Biochemist: What surface does this minibinder cover on its target, a 3-hydroxybutyryl-CoA dehydrogenase from Bacteroidota?

The target sequence is MDSEHAFAKADPVKSPELIKEIQDRVLIMLINEAADALFLNIATAQGIDSAMTKGVNYPKGLLAWANEKGIEWCVNGLDAMCDLYREDRYRCSPILRKMNAAGTKFSL

The 78-residue starting binder is SPMARAEIIVDILYEVKGAIKQLLAQLKRILKKARKKGGKAAELASVMEVMIRFFKEIIEHLDAFIPETIKEAEEASN

Structural biologist: A mostly helical surface with adjoining loops, mixing hydrophobic and charged side chains. All structures and binding effects here are computed rather than measured, and may be mistaken.

Biochemist: Is there any binding benefit from the binder changes Q26Y/V50F?

Structural biologist: None, they're a predicted liability. They add an aromatic ring to helix 1 and to helix 2, respectively. Neither this candidate nor the start docks reliably, so contacts can't explain it.

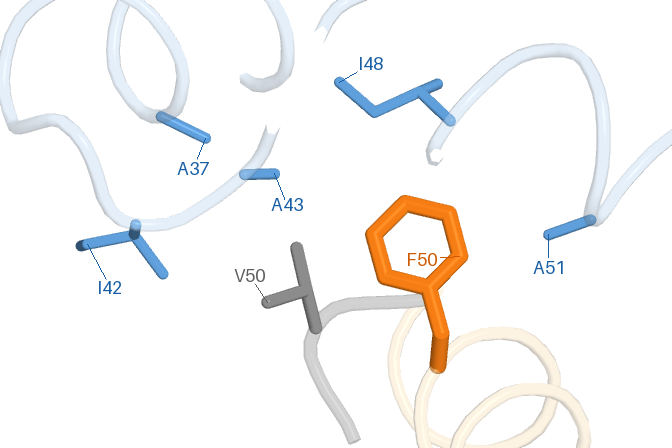
V50F near target A37, I42 and I48, with the old side chain gray, the new one orange and target residues blue. Each close-up shows one of several predicted models, with close polar atoms joined by dashes; the discussion ignores those that don't recur across predictions.

Biochemist: Does R53P show enhanced affinity over the parent sequence, our best so far?

Structural biologist: No, predicted affinity is diminished. Proline lacks a backbone hydrogen-bond donor and may disrupt helix 2, though the binder's placement remains uncertain.

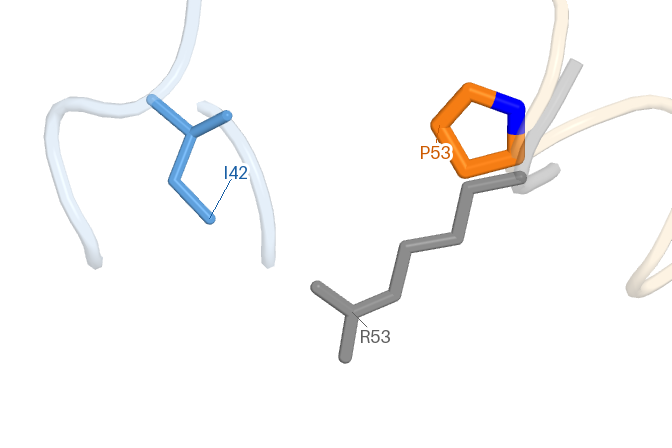
R53P beside target I42.

Biochemist: Tell me whether F54H affects binding.

Structural biologist: It seems to: modelled binding weakens. This helix 2 ring becomes more polar, but there's no trustworthy pose to interpret.

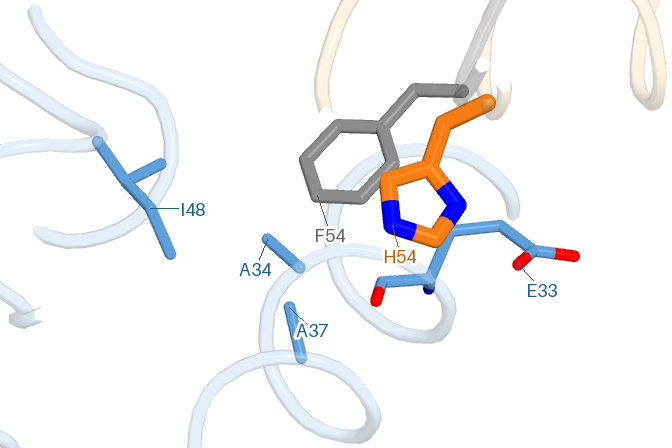
F54H with target E33, A34, A37 and I48.

Biochemist: Summarise the binding consequence of R5H.

Structural biologist: Reduced binding is predicted. Helix 1 trades a long, positive side chain for a shorter, mostly neutral one. Its contacts are again uncertain.

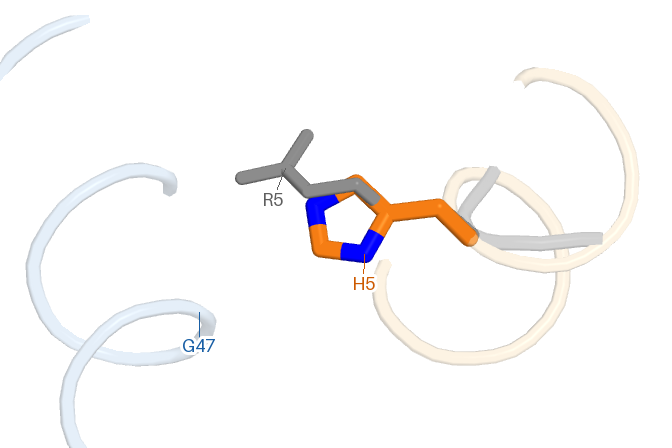
R5H near target G47, with the old binder laid onto the new pose.

Biochemist: Should I prioritize F54Y?

Structural biologist: No, expected binding falls. Tyrosine keeps the ring and adds a hydroxyl, and docking stays unresolved. The start remains the parent sequence.

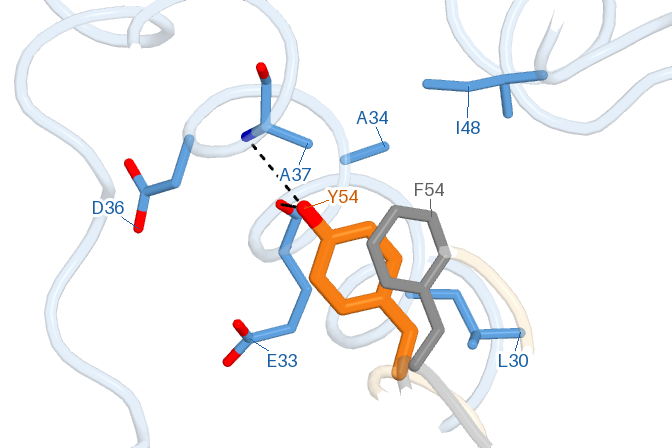
F54Y among target L30, E33, A37 and I48.

Biochemist: Any benefit from H61D?

Structural biologist: Yes, a predicted benefit, and it carries forward. The binder now has a credible pose, in which D61 on helix 2 rests against target M29 and forms a salt bridge with target R89. Pairing opposite charges plausibly helps anchor it.

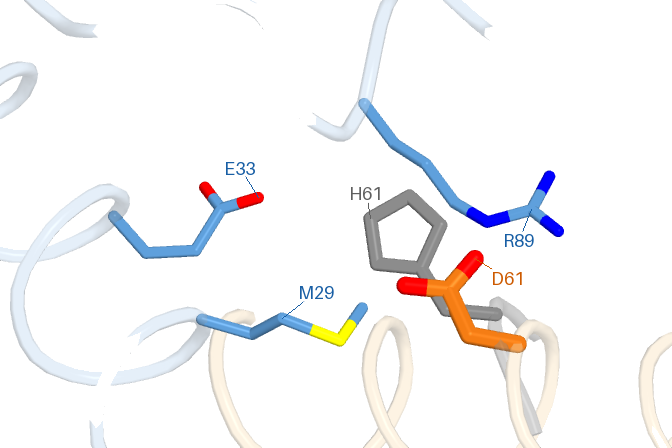
H61D with target M29, E33 and R89.

Biochemist: Does L13T enhance affinity over that parent sequence?

Structural biologist: Yes, modelled affinity is enhanced, so it stays. Leucine on helix 1 lies against target I22, whereas threonine only grazes it. Binder V16 now reaches I22, suggesting that the smaller residue lets its neighbour settle in.

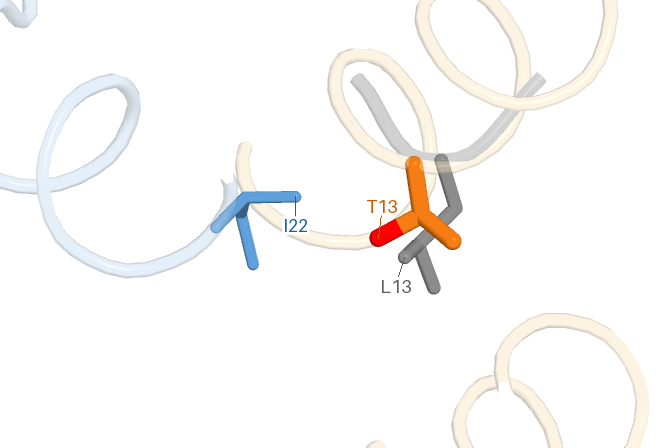
L13T beside target I22.

Biochemist: Does L23K/I58Y affect binding?

Structural biologist: It seems to: predicted binding weakens sharply. On helix 1, lysine keeps leucine's contact with target V56, hydrogen-bonds to its backbone and reaches target Y58. On helix 2, binder I58 nestles against target V26, M29 and L30, but tyrosine merely brushes V26. Losing that hydrophobic packing may be the cost, though the changes aren't separated.

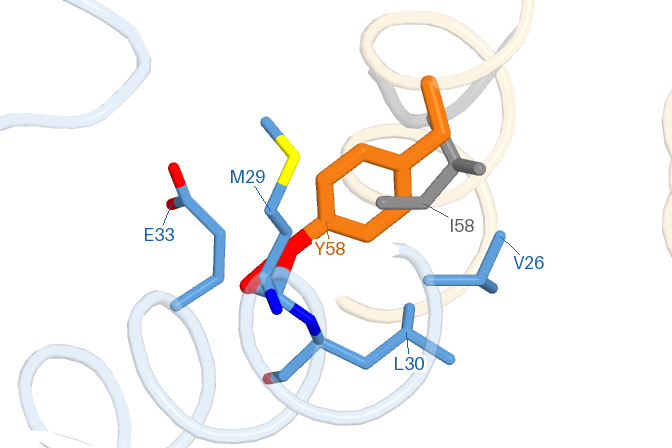
I58Y with target V26, M29, L30 and E33.

Biochemist: What's the binding consequence of D61E?

Structural biologist: Reduced binding, by prediction. In the current parent sequence, aspartate forms salt bridges with target R25 and R89 and a hydrogen bond with target Y90. Glutamate still touches M29 and R89 but loses those bonds. Binder R5 also loses its salt bridge to target E21, and binder V16 leaves target I22. The charge is identical, so the extra methylene probably misplaces the carboxylate.

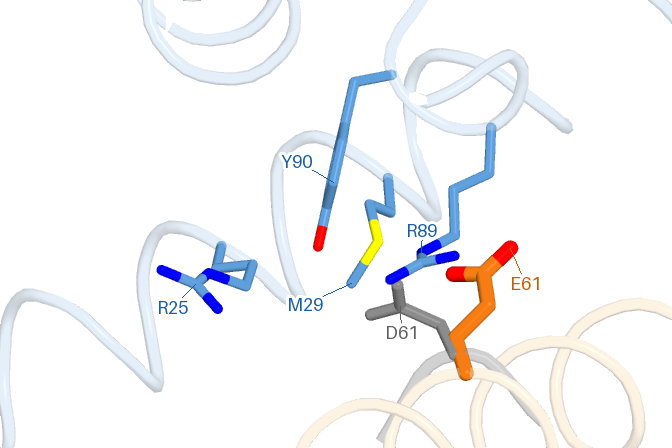
D61E among target R25, M29, R89 and Y90.

Biochemist: Should R5F/I58L be high on my list to make?

Structural biologist: No, expected binding falls steeply, and the binder can no longer be placed with confidence. In the parent sequence, R5 touches target L18 and pairs with target E21, while I58 covers target V26, M29 and L30. Phenylalanine can't form that salt bridge and leucine branches differently, so either could contribute.

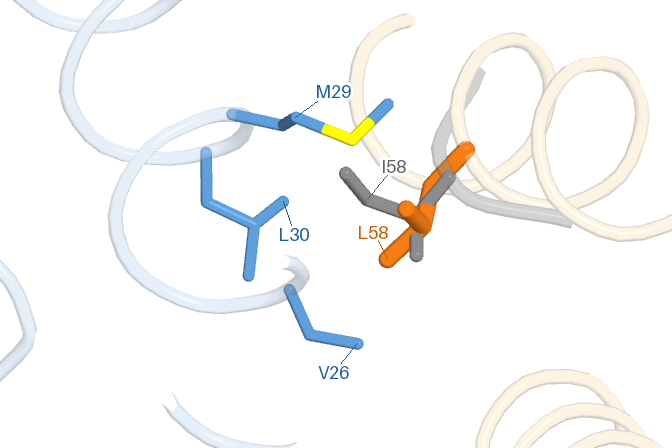
I58L with target V26, M29 and L30.

Biochemist: Any binding benefit from I58V?

Structural biologist: Yes, a computed benefit, and it's kept. Valine retains target V26 and L30 while releasing M29. Binder M51, F54 and D61 gain packing against target A51, I48 and Y90, respectively, and binder E68 moves away from the like-charged target E87. Binder L23 does lose target V56, and D61 its bridge to R89. The smaller side chain may let the helix seat better overall.

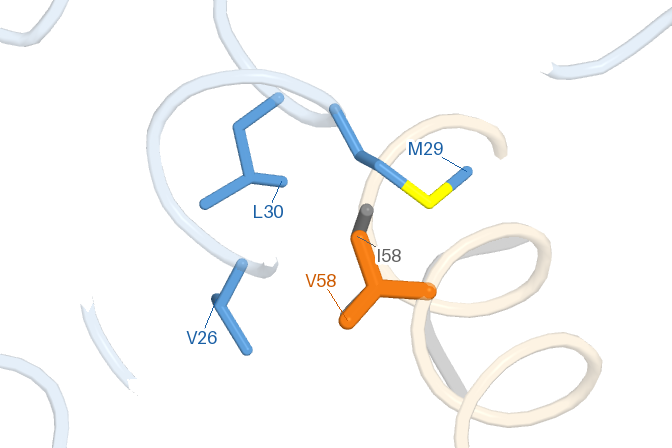
I58V against target V26, M29 and L30.

Biochemist: Does the I30V candidate show enhanced affinity?

Structural biologist: Yes, enhanced in the prediction, and it becomes the parent sequence. This helix 1 position shifts its contact from target G55 to V56. Valine may fit more snugly there, though that shift explains little.

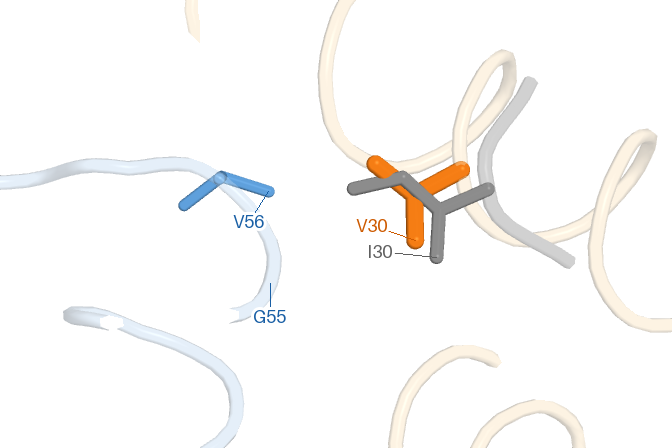
I30V beside target G55 and V56.

Biochemist: Tell me whether F54A affects binding.

Structural biologist: It seems to: predicted binding improves greatly, so it carries forward. Phenylalanine contacts target E33, A34, A37 and I48, while alanine keeps only E33. Binder E43 now meets target A43 and hydrogen-bonds to T44 in the same loop. Binder E57 withdraws from the like-charged E33, although binder I20 loses target V26. Since histidine and tyrosine both fare poorly in the starting sequence, I infer that a ring here holds helix 2 away from a better fit.

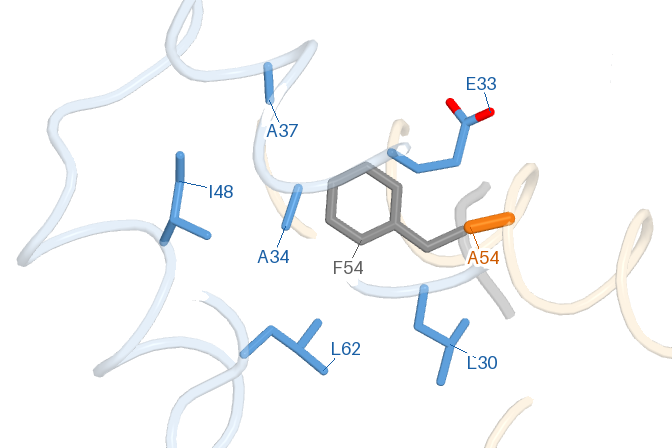
F54A with target E33, A34, A37 and I48.

Biochemist: Summarise what E15D does to binding.

Structural biologist: Predicted binding is essentially unaltered. Neither acid at this helix 1 position makes a lasting target contact, so E15 stays.

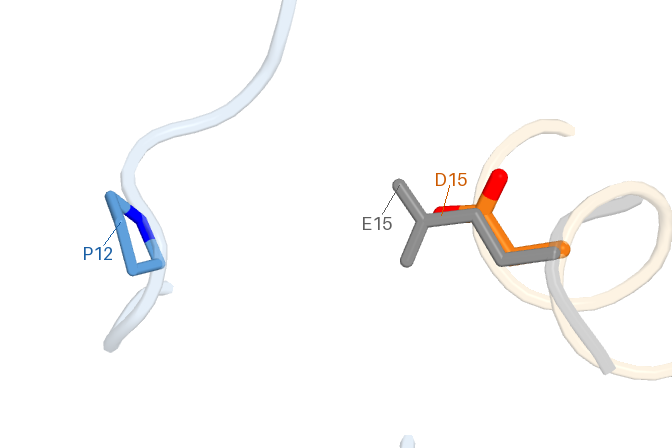
E15D with target P12.

Biochemist: Should I prioritize L23H/L27A?

Structural biologist: Yes, expected binding rises, and both helix 1 changes are kept. Binder L23 touches only target Y58 at this stage. Histidine hydrogen-bonds to that tyrosine and packs against it and target F7 and V56, while alanine gives up most of L27's contact with V56. Binder I20 regains target V26, and binder Q26 and V30 engage target G55, though binder F55 loses target M52. A polar ring may suit this aromatic patch, with alanine making room, but neither change can be credited alone.

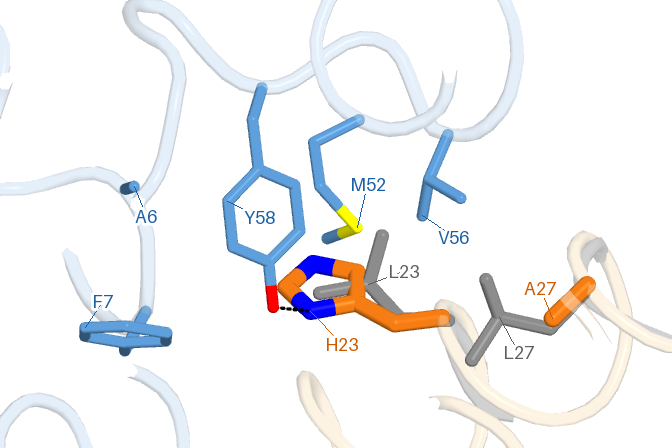
L23H/L27A among target F7, M52, V56 and Y58.

Biochemist: Any benefit from V47M?

Structural biologist: No benefit and no harm predicted. On helix 2, methionine keeps valine's contacts with target I48 and A51 and adds A34, but binder M51 loses target L30. Those effects may cancel, and V47 stays.

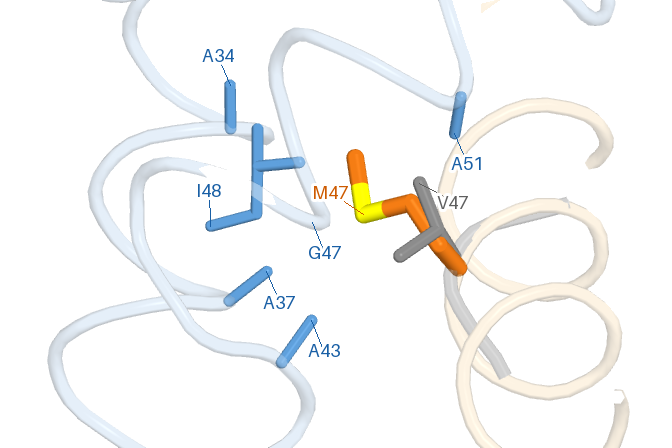
V47M near target A34, I48 and A51.

Biochemist: Which candidate is best overall?

Structural biologist: The one carrying L13T/L23H/L27A/I30V/F54A/I58V/H61D. It has a confidently modelled interface and is predicted to bind far better than the start.

Its sequence is SPMARAEIIVDITYEVKGAIKQHLAQAKRVLKKARKKGGKAAELASVMEVMIRAFKEVIEDLDAFIPETIKEAEEASN

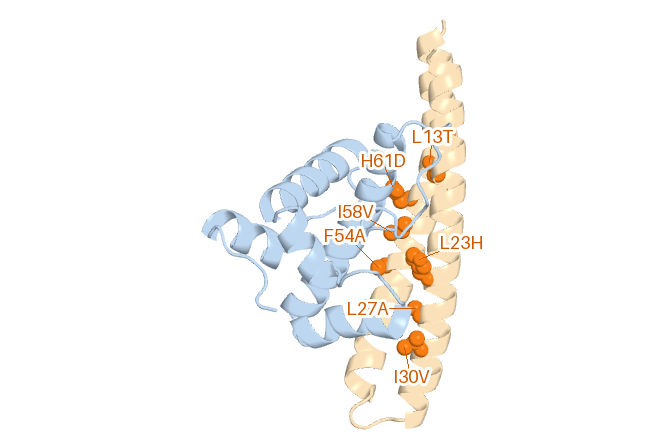
The whole final complex, with the target pale blue, the binder pale orange and side chains that differ from the start as orange spheres.

Biochemist: So what does this target want from a binder?

Structural biologist: The predictions favor two helices with a hydrophobic face and well-placed polar anchors. On helix 1, I8, I9, I12 and V16 cover the target's L18, I19 and I22, while H23 hydrogen-bonds to target Y58 and Q26 to the backbone of target G55. On helix 2, V47, M48, M51, F55 and V58 supply nonpolar packing across the target patch running from V26 and L30 to A51 and V56. Acids flank them: E43 binds target T44, E57 and E60 pair with target R89, and the short D61 engages target R25 and Y90.

They also favor modest size in the binder: threonine at 13, valine at 30 and 58, alanine at 27 alongside H23, and especially alanine at 54. They argue against rings at 54, glutamate at 61, proline at 53 and histidine in place of R5. Q26Y/V50F, L23K/I58Y and R5F/I58L are disfavored too, though only as pairs.